The target is the bacterial protein MbtH.

Target sequence: MSNRYIVAVNDEEQHALWPEGTPLPAGWREEGFSGTEEECTAHVDSVWPDIRPLSLRTSLAARGGAR

Starting binder: SNPVVFNFRILRPESVEELKRILDDIIKRLKKAGVDVKKVKKKAEKLLEKFEGKKGKNLTLSVTYPASAVSSEVLRRARELFAGSENYPLNILA

Structure prediction before any mutation:
Amino acid sequence: MSNRYIVAVNDEEQHALWPEGTPLPAGWREEGFSGTEEECTAHVDSVWPDIRPLSLRTSLAARGGAR
Amino acid sequence: SNPVVFNFRILRPESVEELKRILDDIIKRLKKAGVDVKKVKKKAEKLLEKFEGKKGKNLTLSVTYPASAVSSEVLRRARELFAGSENYPLNILA
């Protein structure tokens, strides 16, 4: 049994941890970072400051911010 | 057959007391859904210990279970109980 994880991302740019060596569920892909659970947690905390789904961020920008 | 991972994103707690309230609420709702909260409680303690350096930052709480520990009914209840969570959105990977 491994204590290793990967960081996964979805099409909404949300980030999650997933056990290394297990196929990712549908809708998630490898972000590229792997390590211990603690390392993956720290990585996510450093790279994902805006938790809003990408579709919402893009919609809000199109409606009010882009103009 | 796949493991289940609960991925909580805790939004910018401003004090130890606020973080504790959020973690207590997460634990309460997981327990109500039927999840064994022993691991969650241990991770919550670690987050509280590290909070001094994390004030004002988003935090991640990730908890992994084997498929046998989380039934489809528990998953359904968890998805329902965490719907619309304001301060700690949840992504369940399974």
């Amino acid at each position: 049994m491994s204590n290793r994880y990967i960081v996964a991302v979805n099409d909404e740019e949300q980030h999650a941890l997933w056990p290394e060596g297990t196929p990712l569920p549908a809708g998630w892909r490898e972000e590229g970072f792997s390590g211990t659970e603690e390392e993956c947690t720290a990585h996510v905390d450093s790279v994902w400051p805006d938790i809003r789904p990408l579709s919402l961020r893009t919609s809000l920008a199109a409606r009010g911010g882009a103009r | 057959s796949n493991p289940v991972v609960f991925n909580f994103r805790i939004l910018r707690p401003e004090s130890v007391e606020e973080l504790k309230r959020i973690l207590d609420d997460i634990i309460k709702r997981l327990k109500k859904a039927g999840v064994d909260v022993k691991k969650v409680k241990k991770k919550a303690e670690k987050l509280l210990e590290k909070f001094e350096g994390k004030k004002g930052k988003n935090l991640t709480l990730s908890v992994t279970y084997p498929a046998s520990a989380v039934s489809s009914e528990v998953l359904r209840r968890a998805r329902e109980l965490f719907a619309g969570s304001e301060n700690y959105p949840l992504n369940i990977l399974a």

All structures and binding outcomes here are computed predictions, not measurements.

## P89T

The binder's P89, on strand 3, rests against target I51. How does P89T alter the interaction? It is predicted to enhance it, and this becomes the working design. T89 makes no steady target contact, so the contacts leave the gain unexplained.

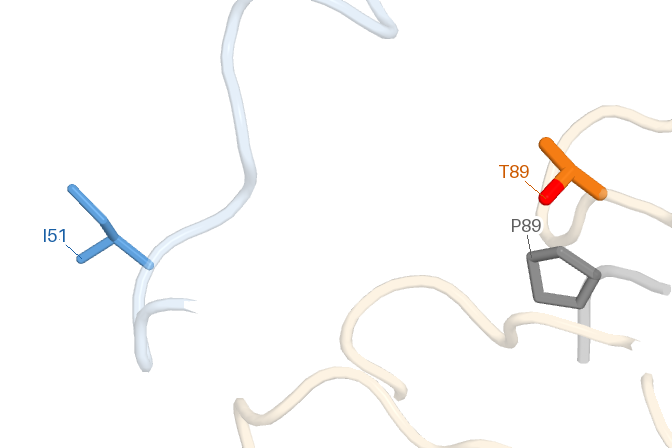
P89T beside target I51, with the old side chain gray, the new one orange and target residues blue. Here and below, any dashes link polar atoms that lie close in one sampled model; the text goes by what most predictions agree on, which may be fewer bonds.

## P3W/F82L

On binder strand 1, P3 touches target M1 and P19, while the binder's F82, in helix 3, has no lasting target contact. What does P3W/F82L do to engagement? Stronger engagement is predicted, and both mutations are carried forward.

W3 lies against target W18, P19 and T22 and hydrogen-bonds to T22. The binder's R9 also gains a salt bridge to target D45 and a hydrogen bond to the backbone of W48. Since L82 stays off the target, the broad tryptophan ring is the likelier cause, though it is not tested alone.

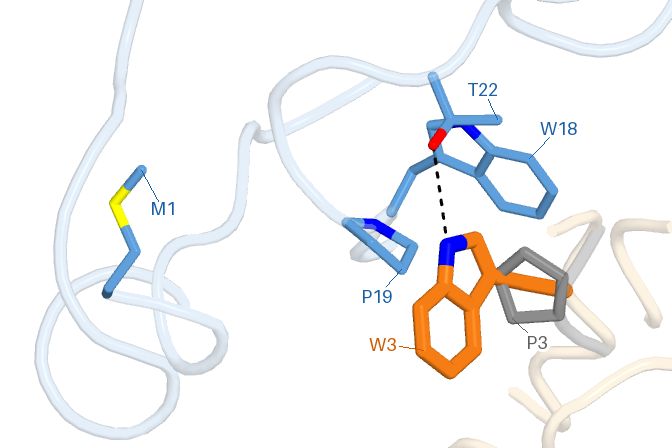
P3W with target M1, W18, P19 and T22.

## K43A/K54L

The binder's helix 2 lysines, K43 and K54, form salt bridges with target E37 and D45, respectively. Where should K43A/K54L rank against the working design? Far below it in predicted binding. Neither replacement keeps hold of the target, suggesting that at least one charge pair matters.

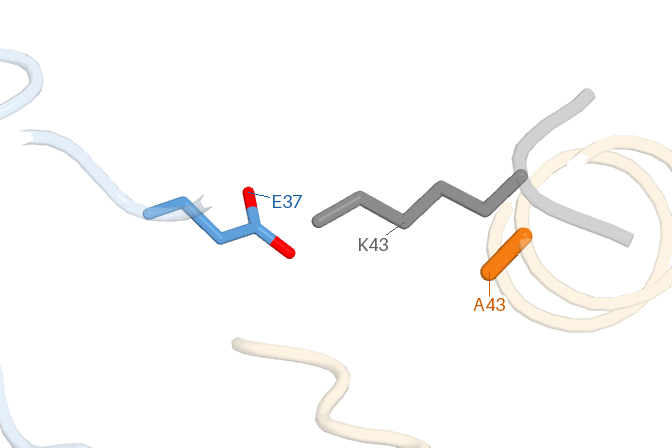
K43A with target E37.

## W3P/L93V

Binder W3 covers target W18, P19 and T22, and L93, on binder strand 3, nestles among target A16, W18, P25 and W28. Which way, if any, does W3P/L93V move binding? Sharply downward, by prediction. Proline keeps the packing but loses the T22 hydrogen bond, and valine no longer reaches A16. Either loss could contribute.

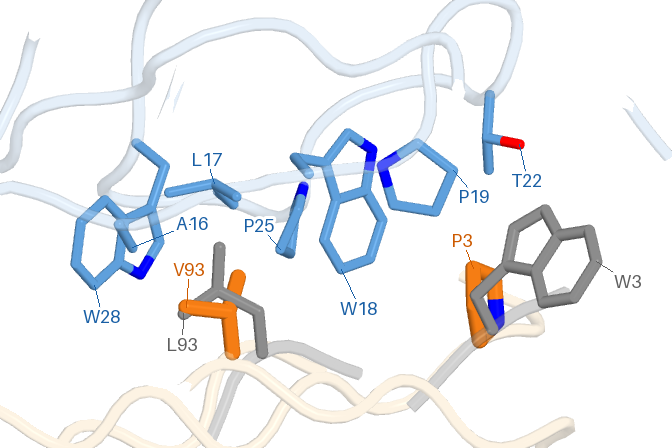
W3P/L93V with target A16, W18, P19, T22, P25 and W28.

## N91F

The binder's N91, on strand 3, leans on target W28. How does N91F affect the interaction? The modelled interaction is greatly diminished, even though F91 touches target Q14 and W48 as well as W28. The ring may fit poorly here, where binder R9 also presses on target W48.

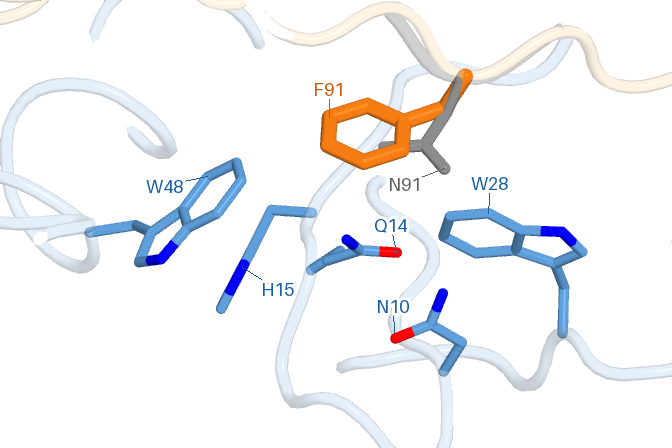
N91F with target Q14, W28 and W48.

## L59I

On binder strand 2, L59 only grazes target D45. What follows from L59I? Engagement is expected to stay about the same, and leucine is retained. Isoleucine is just as marginal a contact, which probably explains the indifference.

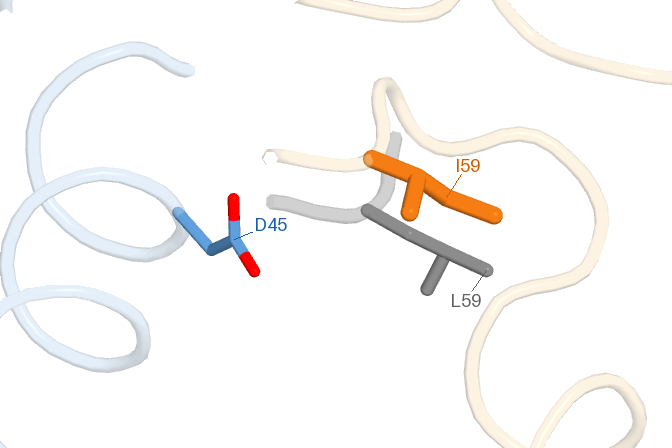
L59I with target D45.

## W3M/T89F

Binder W3 sits on target W18, P19 and T22, while binder T89 now brushes target W48 and I51. How does W3M/T89F rank? About level with the working design in predicted binding, and it is not adopted.

M3 loses the hydrogen bond but covers the same patch plus target M1, and F89 only skims target R52. Methionine may be an adequate substitute for tryptophan, unless the two mutations offset each other.

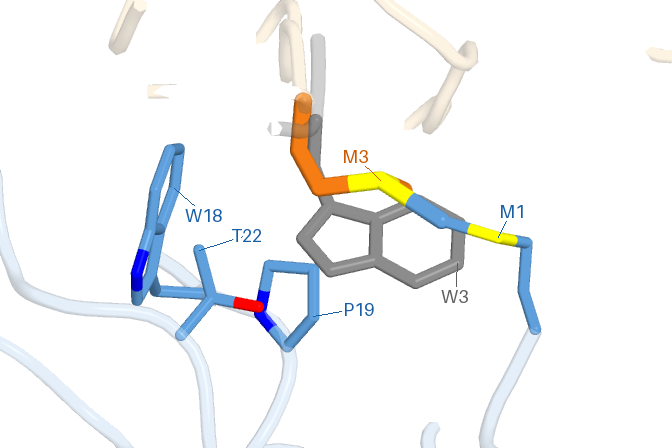
W3M with target M1, W18, P19 and T22.

## R79F/L93V

The binder's R79, in helix 3, has no stable target contact, whereas its L93 meets target A16, W18, P25 and W28. Where does R79F/L93V take binding? Steeply downward in the prediction. The binder can no longer be placed reliably, so there are no new contacts to interpret.

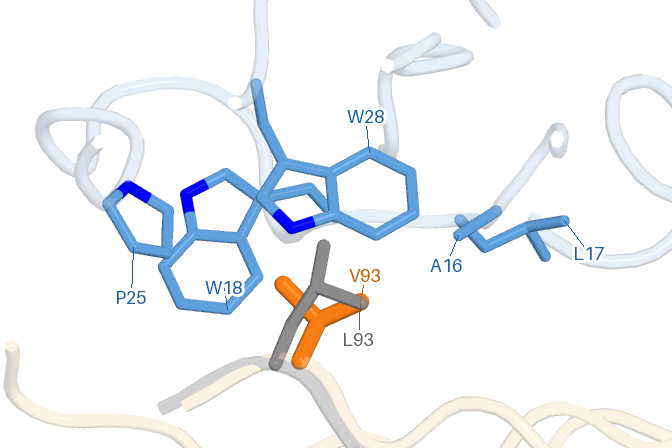
L93V with target A16, L17, W18, P25 and W28.

## R9H/N91F

On binder strand 1, R9 pairs with target D45, hydrogen-bonds to the W48 backbone and lies against W48 and I51. Binder N91 touches target W28. How does R9H/N91F alter the interaction? The computed interaction is essentially unaltered, and the working design stands.

H9 gives up the salt bridge, still touches target W48 and hydrogen-bonds to the backbone of target H15. F91 again meets target Q14, W28 and W48. Because N91F alone is so costly, R9H appears to compensate, perhaps because the shorter histidine leaves room for the ring.

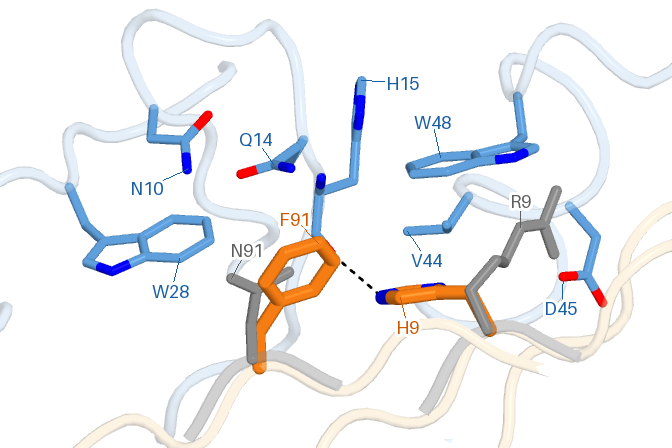
R9H/N91F with target Q14, H15, W28, D45 and W48.

## T64A

The binder's T64, on strand 2, both touches and hydrogen-bonds to target Y5. What is the consequence of T64A? No real change in engagement is predicted, and threonine stays. Alanine keeps the packing without the hydrogen bond, suggesting that this bond adds little.

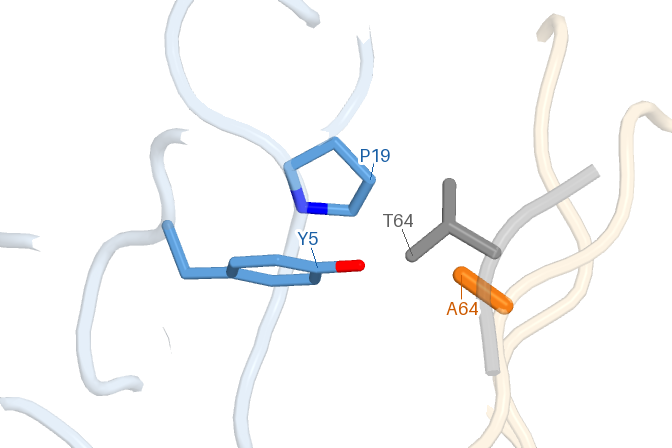
T64A with target Y5 and P19.

## V5Q/N7S

Along binder strand 1, V5 contacts target W18 and P19, and N7 touches target A16 and hydrogen-bonds to the L17 backbone. Where does V5Q/N7S rank? Its predicted binding is far below that of the working design.

Q5 keeps target W18 and takes over the L17 bond but loses P19, while S7 scarcely reaches target H15 and A16. On the binder's strand 2, T60 loses its packing on target T41 and a hydrogen bond to D45, and S62 parts from target L17. Together, the mutations seem to unseat both strands.

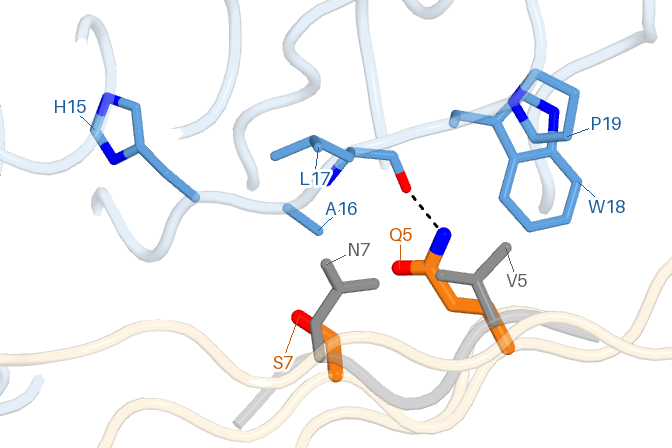
V5Q/N7S with target H15, A16, L17, W18 and P19.

## L59I/T60M

Binder L59 lightly touches target D45, and its neighbour T60 contacts target T41 and hydrogen-bonds to D45. In what direction, if any, does L59I/T60M move binding? Upward, the prediction says, and both mutations join the working design.

M60 spans target T41 and V44 and bonds to D45 through its own backbone, while I59 remains peripheral. Since L59I alone is neutral, methionine probably earns the gain by laying a longer nonpolar side chain along the target helix.

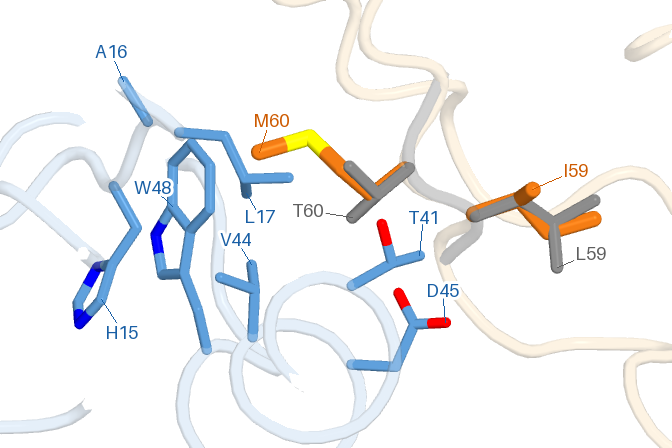
L59I/T60M with target L17, T41, V44 and D45.

## K43Q/L93G

Binder K43 pairs with target E37, and binder L93 fills the space between target A16, W18, P25 and W28. What does K43Q/L93G do to the interaction? It is predicted to diminish it severely, and no trustworthy arrangement of the complex emerges. Removing the charge, the nonpolar side chain or both could be responsible.

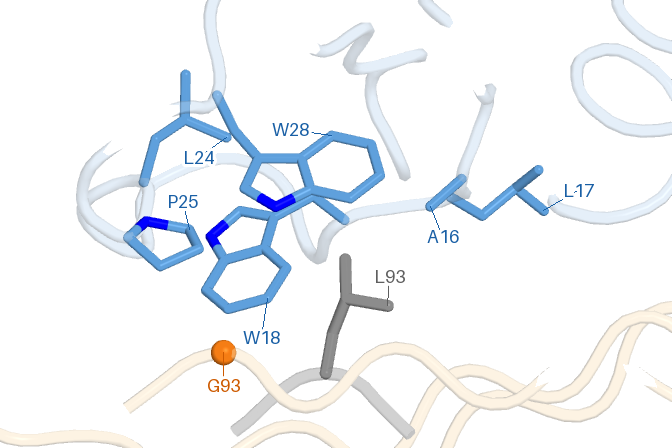
L93G with target A16, W18, L24, P25 and W28.

## L93V

The binder's L93 still contacts target A16, W18, P25 and W28. What should we expect from L93V alone? Much weaker engagement is predicted. Valine retains the other partners but falls short of A16, so leucine's extra reach seems important. This mutation could by itself account for the poor showing of both earlier designs that contain it.

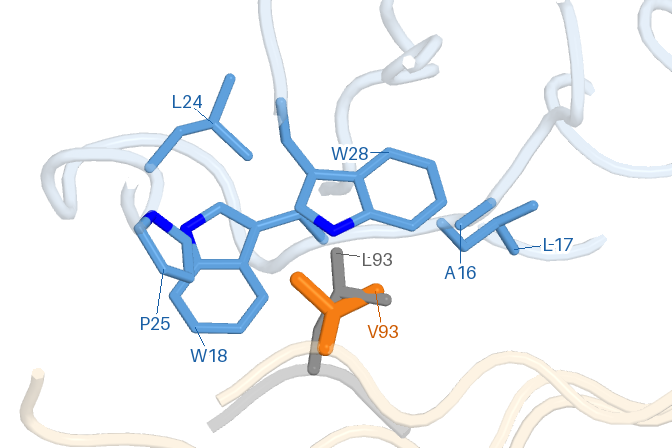
L93V with target A16, W18, L24, P25 and W28.

## N58T

From a binder loop, N58 hydrogen-bonds to the backbone of target P49. How does N58T rank against the working design? Below it in modelled binding. T58 trades that bond for packing against target I51, apparently a poor exchange. Its shorter side chain may not reach the backbone.

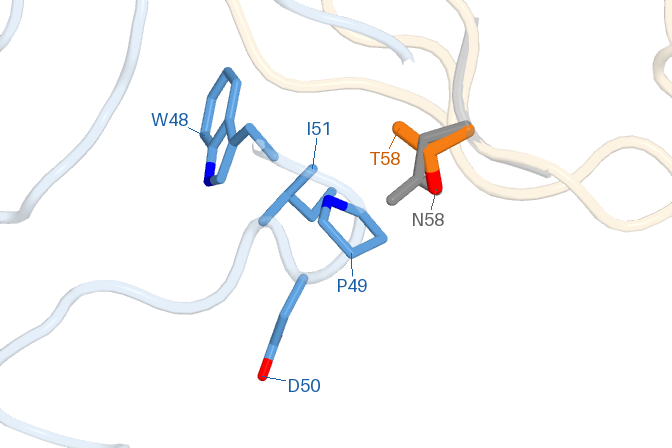
N58T with target W48, P49, D50 and I51.

## T64E

Binder T64 rests on target Y5 and hydrogen-bonds to it. Which way, if any, does T64E shift binding? The predicted shift is downward, so threonine remains.

E64 keeps both interactions with target Y5 and adds P19, and binder M60 gains target L17. However, binder W3 loses target M1 and its hydrogen bond to T22, and binder V5 loses target P19. Given that alanine is tolerated, the longer, charged glutamate probably disturbs strand 1.

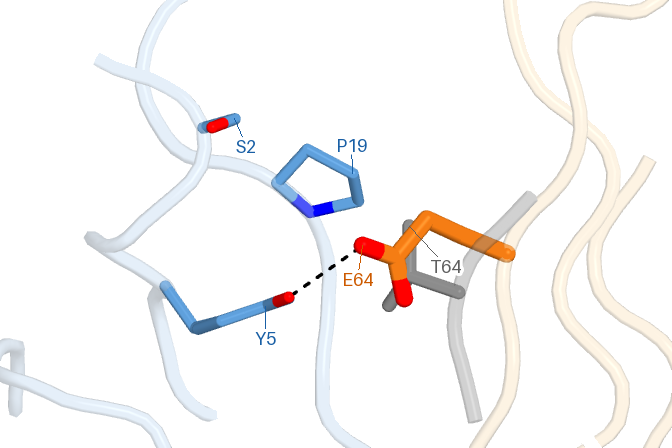
T64E with target S2, Y5 and P19.

## What MbtH wants from a binder

The best design carries P3W/L59I/T60M/F82L/P89T. It is predicted to bind far better than the starting binder, with a confidently modelled interface.

Its sequence: SNWVVFNFRILRPESVEELKRILDDIIKRLKKAGVDVKKVKKKAEKLLEKFEGKKGKNIMLSVTYPASAVSSEVLRRARELLAGSENYTLNILA

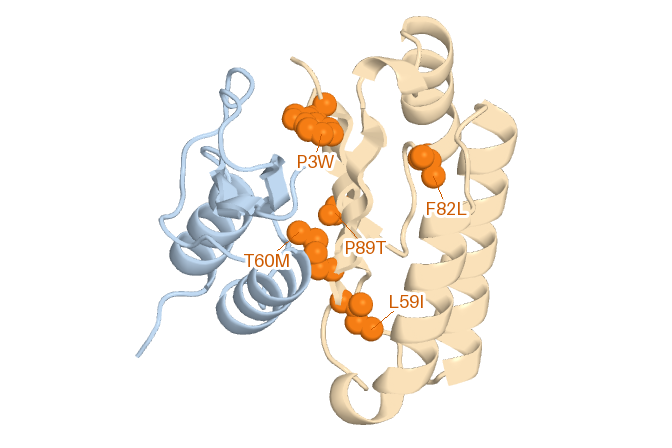
The final complex, with the target pale blue, the binder pale orange and side chains that differ from the start as orange spheres.

The predictions favor nonpolar coverage around target W18. On the binder, that means leucine at 93, reaching target A16, and a large side chain at 3, tryptophan or perhaps methionine. Methionine at 60 adds packing against target T41 and V44.

They also favor keeping the binder's V5 and N7 together on the target strand, N58 for its bond to the target backbone, and the lysines at 43 and 54, which are tested only in combination. Binder position 64 accepts a small side chain, threonine or alanine.

The changes to avoid, on these predictions, are shortening binder residue 93, placing threonine at 58 or glutamate at 64, and introducing phenylalanine at 91 while arginine occupies 9. A side chain that touches more of the target does not necessarily help, because its value depends on its neighbours.